# Shaping an antibody against a tail assembly protein

On a loop of this tail assembly protein sits an aspartate, a negative charge in a site otherwise built mostly from helices. Those helices mix oily side chains with lysines and glutamates. The binder is an antibody Fv, the paired heavy and light variable domains.

Target sequence: MGRTFDLGGNDEEITFNIGDESLCFRSTDERLKSMTEQASDLKAKAETIDDSDEWKARSELKALLDEFFEIMFDETAPQKIYVAAGENAMAYLKVFLKIADALQETKAEKENDAIFKKYLAE

Starting antibody: VH: QVQLVQSGAEVKKPGASVKVSCKASGYTFLIFAFHWVRQAPGQGLEWMGWIFLGDGTTNYAQKVQGRVTMTADTSTSTAYMDLRSLRSDDTAVYYCARERGFFDFRVWGQGTTVTVSS VL: DIVMTQTPLSLSVTPGQPASISCKSSQSLDYFFGILQLYWYLQKPGQPPQLLIYEASKRASGVPDRFSGSGSGTDFTLKISRVEAEDVGIYYCMQKLFTRSTFGQGTKVEIK

Here is the predicted structure of the unmutated complex.
Amino acid sequence: MGRTFDLGGNDEEITFNIGDESLCFRSTDERLKSMTEQASDLKAKAETIDDSDEWKARSELKALLDEFFEIMFDETAPQKIYVAAGENAMAYLKVFLKIADALQETKAEKENDAIFKKYLAE
Amino acid sequence: QVQLVQSGAEVKKPGASVKVSCKASGYTFLIFAFHWVRQAPGQGLEWMGWIFLGDGTTNYAQKVQGRVTMTADTSTSTAYMDLRSLRSDDTAVYYCARERGFFDFRVWGQGTTVTVSS
Amino acid sequence: DIVMTQTPLSLSVTPGQPASISCKSSQSLDYFFGILQLYWYLQKPGQPPQLLIYEASKRASGVPDRFSGSGSGTDFTLKISRVEAEDVGIYYCMQKLFTRSTFGQGTKVEIK
């Protein structure tokens, strides 16, 4: 898995390179609010997975991640990401975790930018 | 309900190594990470790292990087933490803990006391 | 690493009185996914820690409603509206990124 630093400008758009696919997420305030709601749903549902049956639990995890990625990107993203993860639910989860870290890094950059601009306006 | 059962107390000399085990009893499923947390006498909790049992991926706290190795045996649902080049300040109770829903430490082992003394 | 700083480190409380514990992180814990990565644990004497609060403000199953968490960004608070004898122990805040975790130093709560 690799991530390319192709920053095509200040468009609040993040490109994720996953296998041979490029998937774009536009980090507008409205989009971030929508993702917050979806992440809460994912966490709540993940906590209810019956982990005594491994293959059922893997299937349920995949379904939750499919829902998340469809909303984050589009209806084609879940299949693209899952295939890039080798059609393995645990590898698919690891892609989610890497994306979560990347989004946090972007959020920190936006907050630092706002603080800097505020300082200059004084 | 899932229980985490850890190996018994260990007494070691400085420079030795210790390997602590954590077995998931009544639980055979491995989609979430196992974490190791230690607590020196009279001190607070210190996170040491985690292992993702599905593929053996690990991530270690910087303070123990280079001295710790975490492994797993999926056939026995057992996680291991090996700490090398022991010093007296490694004396602690070592806990394993498991994520539930990959967010929080819901289930903890009973703790394993490791004493490092000359 | 994110540093978690708790205050106070020790607290003596008359039974039935409120208690408040502060936890400050060295950087914001407001993550994109809305999964606020701040947790509170109670370690009773002789026991492993147990989860009290997740996502800064949500009580874990079986935790009495006298426990409440609040906060965002870098400043977080755990409140016990009326301290009972069973609440004695050491309280820890913990941040958990998807890949790393750190604990605060702990706050010892005693009944006086």

All structures and binding changes here are computed predictions, and none has been measured. Numbering runs sequentially along each chain. Each mutant is compared with the baseline, the best design so far.

## Light Y31G + F32P + F33L

What happens when three consecutive aromatics in CDR-L1, the first light binding loop, are replaced?

Prediction: The mutant scores far below the baseline. Light Y31 originally meets target Q104, while light F32 and F33 cover target L32, A39, F68 and L103. The mutant cannot be placed reliably, so lost packing and altered loop shape are only possible explanations.

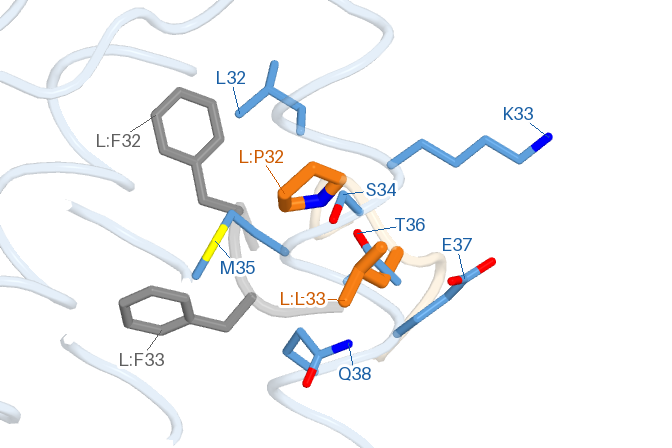
Light F32P and F33L, overlaid on the earlier pose near target L32 to Q38, with old side chains gray, new ones orange and target residues blue. Here and below, any dashes link polar atoms that lie close in one sampled model; the description keeps to bonds found in a majority of the models.

## Light F32P

How does the proline fare alone?

Prediction: It scores about level with the baseline and is not kept. Proline retains target L103 and trades target L32 for Q104. The pose shifts, bringing heavy F32 against target M90 and L93 while some other contacts lapse, so gains may offset losses.

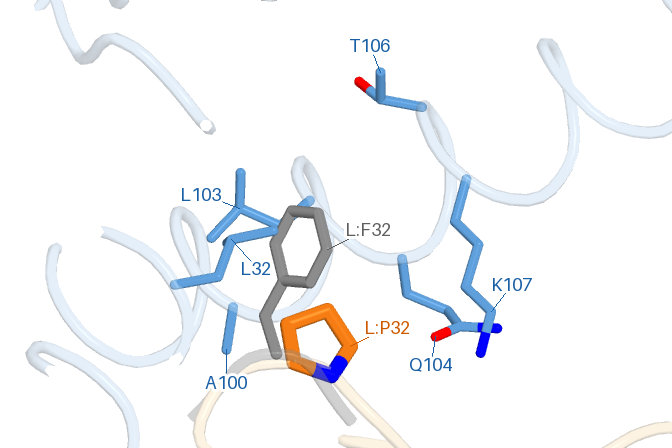
Light F32P beside target L32, L103 and Q104.

## Heavy D55E + light Y31F + light E55R

What comes of lengthening an acid in CDR-H2, removing a hydroxyl in CDR-L1 and reversing a charge in CDR-L2?

Prediction: This mutant comes out far behind. In the baseline, heavy D55 and light E55 form salt bridges with target K94 and K43 respectively, and light Y31 touches target Q104. Arginine could repel target K43, but with three substitutions and no dependable pose, the cause stays open.

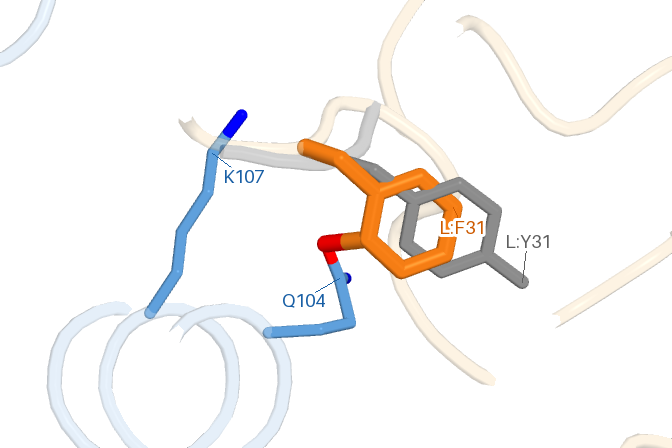
Light Y31F near target Q104 and K107.

## Heavy L30I

Does moving a side-chain branch in CDR-H1 matter?

Prediction: The mutant scores far above the baseline and replaces it. Leucine has no lasting target contact, whereas isoleucine rests against target E54 and M90 and makes a backbone hydrogen bond to target D51, the loop aspartate. Branching nearer the backbone may settle CDR-H1 into a closer fit. Elsewhere, light F32 gains target F68, and light L97 gains target Q104.

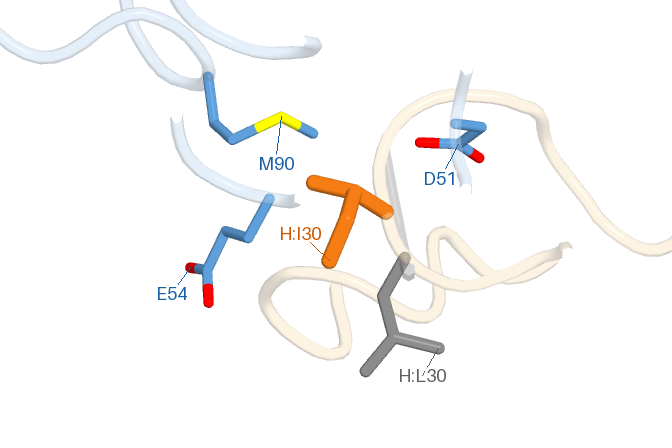
Heavy L30I with target D51, E54 and M90.

## Light F33L

What if leucine replaces this CDR-L1 ring?

Prediction: It comes out behind. In the new baseline, the phenylalanine nestles among target F25, L32, M35, T36 and L103. Leucine instead touches target M35, A39 and F68, with a backbone hydrogen bond to target T36. The broad ring probably fills this largely hydrophobic patch better.

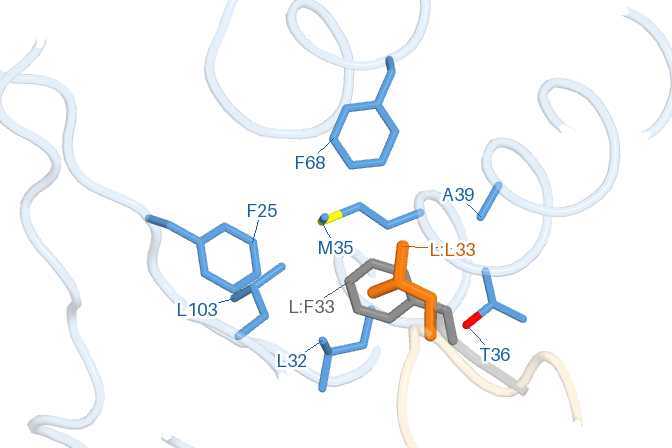
Light F33L amid target F25, L32, M35, T36, A39, F68 and L103.

## Heavy T57S

What does removing a methyl group from CDR-H2 do?

Prediction: The serine mutant scores below the baseline. Both residues hydrogen-bond to target K94, but here only threonine also packs against it. The methyl may supply useful nonpolar contact with the lysine, although CDR-L1 contacts rearrange too.

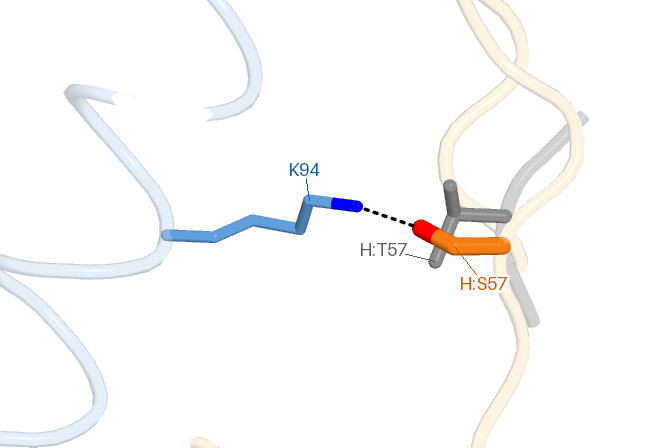
Heavy T57S next to target K94.

## Heavy R100H

How does histidine compare with arginine in CDR-H3?

Prediction: Histidine comes out behind. Arginine lies against target E47, which the shorter, mostly neutral histidine only grazes. That looser contact may contribute, as may light F32 and F98 both losing target F96.

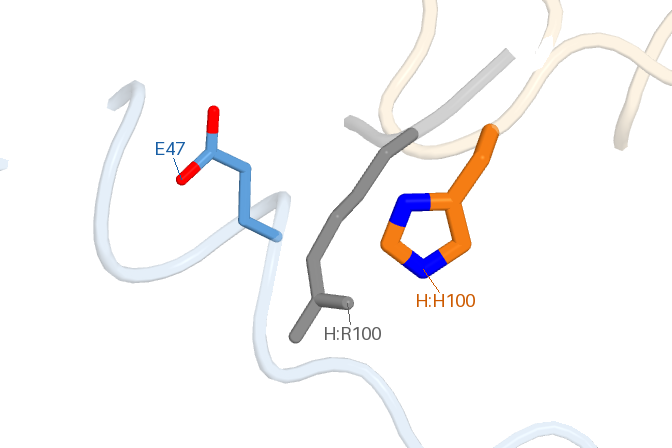
Heavy R100H beside target E47.

## Heavy I31L + heavy F103G + light F98P

What follows from an isomer swap in CDR-H1 plus glycine in CDR-H3 and proline in CDR-L3?

Prediction: Together they score below the baseline. Heavy L31 keeps target I49 and M90 but loses isoleucine's contacts with target D51 and L61. Heavy G103 gives up target K43, and light P98 retains target L97 without reaching target F96 or A100. Thinner packing is a plausible cause, though no single substitution can be blamed.

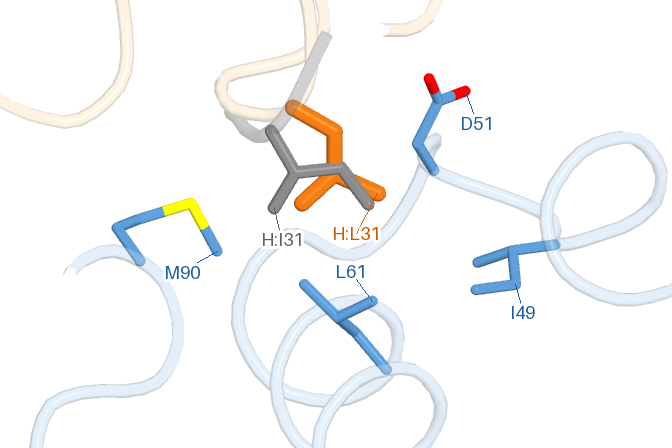
Heavy I31L with target I49, D51, L61 and M90.

## Heavy F32K + heavy F102W + light I35M

How do lysine in CDR-H1, tryptophan in CDR-H3 and methionine in CDR-L1 combine?

Prediction: The mutant comes out behind. Heavy W102 adds target L42, L61, F96 and L97 to phenylalanine's partners, target A46 and L93. Light M35 preserves contact with target A39 and K43. However, heavy K32 only brushes target D51, where the ring had packed, and heavy D55 and T57 lose their bonds to target K94. These losses may outweigh the wider hydrophobic contact.

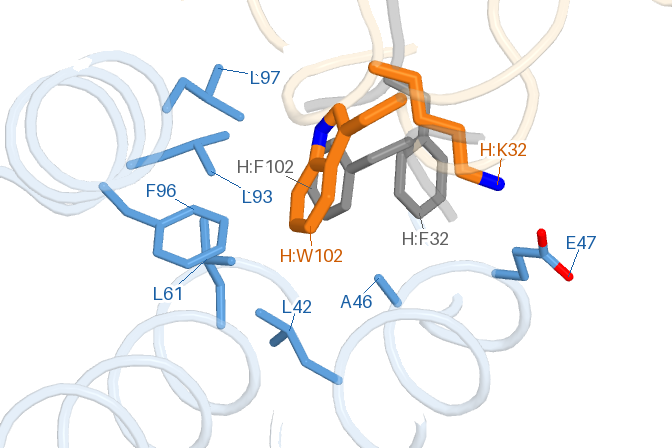
Heavy F102W and F32K among target L42, A46, E47, L61, L93, F96 and L97.

## Heavy R100H + light S28H + light E55D

What if the CDR-H3 histidine comes with another in CDR-L1 and a shorter acid in CDR-L2?

Prediction: This combination scores above the baseline, and all three substitutions carry forward. Light H28 packs against target E111, which serine hardly reaches. Heavy H100 maintains arginine's contact with target E47 this time. Light D55 keeps the salt bridge to target K43, but no longer packs there and sits near the like charge of target E47.

Light Y31 also gains target K107. Since heavy R100H alone falls behind, the benefit probably depends on one or both light substitutions.

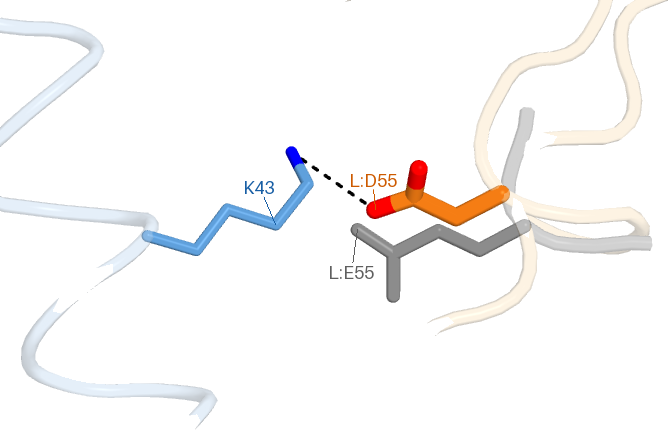
Light E55D next to target K43.

## Heavy Y27E + light F32N + light T99K

What do more polar side chains do in CDR-H1, CDR-L1 and CDR-L3?

Prediction: They leave the mutant far behind. In the baseline, heavy Y27 leans on target D51 and S52, light F32 lies among target F68, F96, A100 and L103, and light T99 hydrogen-bonds to target D101. No trustworthy pose emerges for the mutant. Asparagine seems ill suited to that oily patch, but its effect is not isolated.

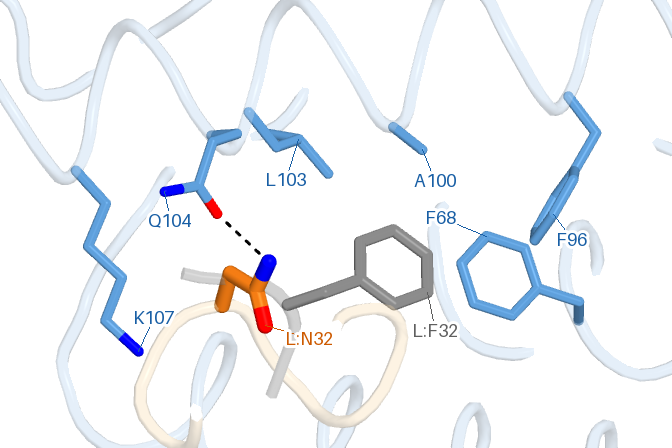
Light F32N near target F68, F96, A100 and L103.

## Light F33L

How does this CDR-L1 leucine fare in the updated baseline?

Prediction: Again it scores below phenylalanine. The ring touches target F25, L32, M35 and L103, while leucine keeps only target M35. The same outcome in two backgrounds suggests that this patch needs the ring's size or shape as well as its hydrophobicity.

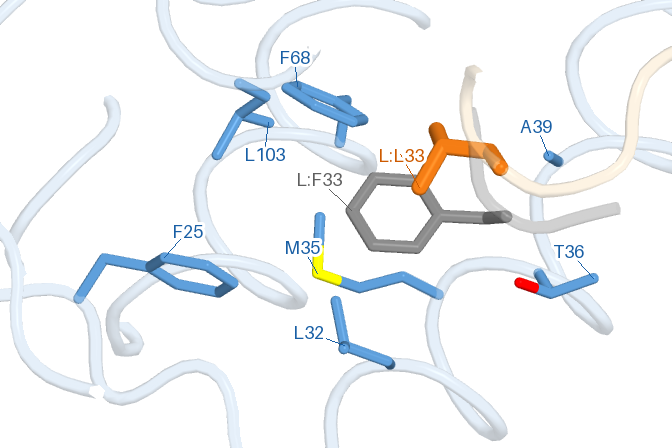
Light F33L with target F25, L32, M35 and L103.

## Heavy I31L

What does this CDR-H1 isomer swap do alone?

Prediction: It comes out roughly even, and isoleucine stays. Leucine keeps target L61 and M90 while exchanging target I49 for A57, and heavy Y27 loses target S52. This hydrophobic spot appears to accept either shape.

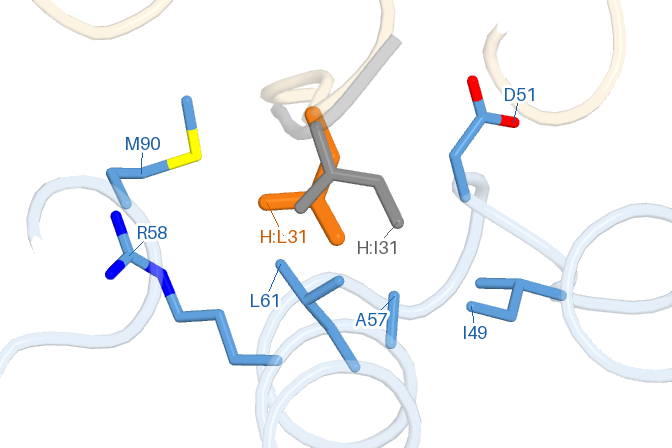
Heavy I31L among target I49, A57, L61 and M90.

## Heavy F29S + heavy T57S + light F32P

What happens when serines in CDR-H1 and CDR-H2 join the CDR-L1 proline?

Prediction: The trio scores below the baseline. Heavy S29 forms a backbone-to-backbone hydrogen bond with target D51, which phenylalanine only skims. Heavy S57 still touches target K94 but loses the hydrogen bond. Light P32 holds target L103 and gives up target F68, F96 and A100. Heavy T57S was unfavorable alone and may contribute, and proline may cost more here than in the starting antibody.

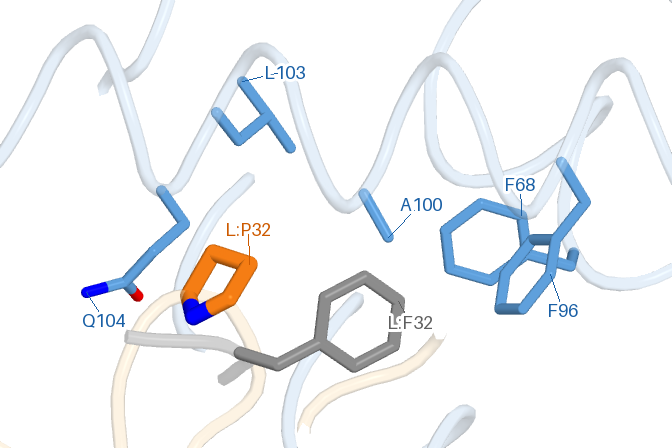
Light F32P beside target F68, F96, A100 and L103.

## Light H28S

What does returning this CDR-L1 position to serine do?

Prediction: The mutant comes out far behind, so histidine stays. Packing against target E111 fades to a glancing touch, light Y31 loses target K107, and light F33 loses target F25. This single reversal shows that light H28 matters in this background, perhaps because it both reaches the glutamate and positions the rest of the loop.

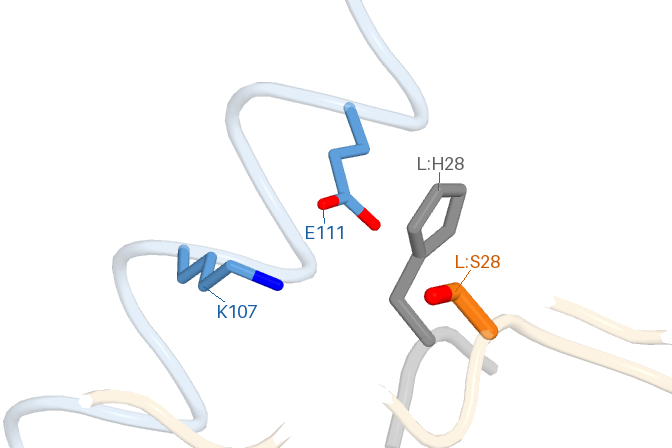
Light H28S near target K107 and E111.

## Heavy L30I + heavy R100H + light S28H + light E55D

The best design carries these four substitutions and comes out far ahead of the starting antibody in the prediction. Confidence in its modelled interface is moderate.

Final antibody: VH: QVQLVQSGAEVKKPGASVKVSCKASGYTFIIFAFHWVRQAPGQGLEWMGWIFLGDGTTNYAQKVQGRVTMTADTSTSTAYMDLRSLRSDDTAVYYCAREHGFFDFRVWGQGTTVTVSS VL: DIVMTQTPLSLSVTPGQPASISCKSSQHLDYFFGILQLYWYLQKPGQPPQLLIYDASKRASGVPDRFSGSGSGTDFTLKISRVEAEDVGIYYCMQKLFTRSTFGQGTKVEIK

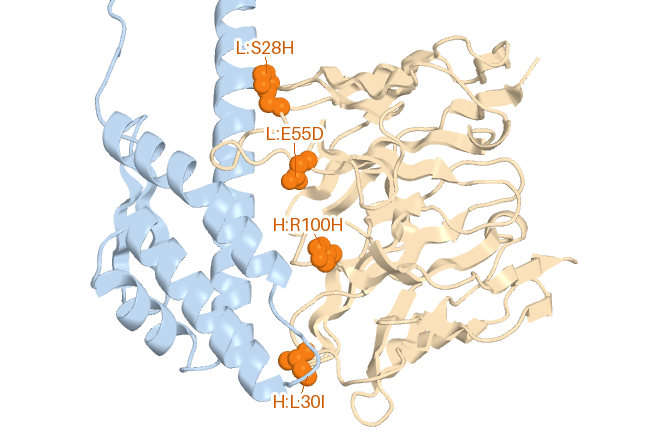
The final complex, with the target pale blue, the antibody pale orange and side chains that differ from the start as orange spheres.

## What this target wants

The predictions most clearly favor isoleucine at heavy 30, against target E54 and M90, and histidine at light 28, against target E111. They also prefer an aromatic ring at light 33 for the patch around target M35, and threonine at heavy 57 to both pack and hydrogen-bond with target K94. Heavy 31 accepts either isoleucine or leucine.

Support is less direct for the aromatics at heavy 27 and 103 and light 31, 32 and 98, and for the acids at position 55 of each chain that pair with target K94 and K43. Their replacements fall behind only in combinations, and proline at light 32 is tolerated in the starting antibody.

The predictions disfavor stripping several rings from the interface at once or shrinking light 28, light 33 or heavy 57. More tentatively, they argue against placing a positive charge opposite target K43, or gaining bulk while losing the bonds to target K94.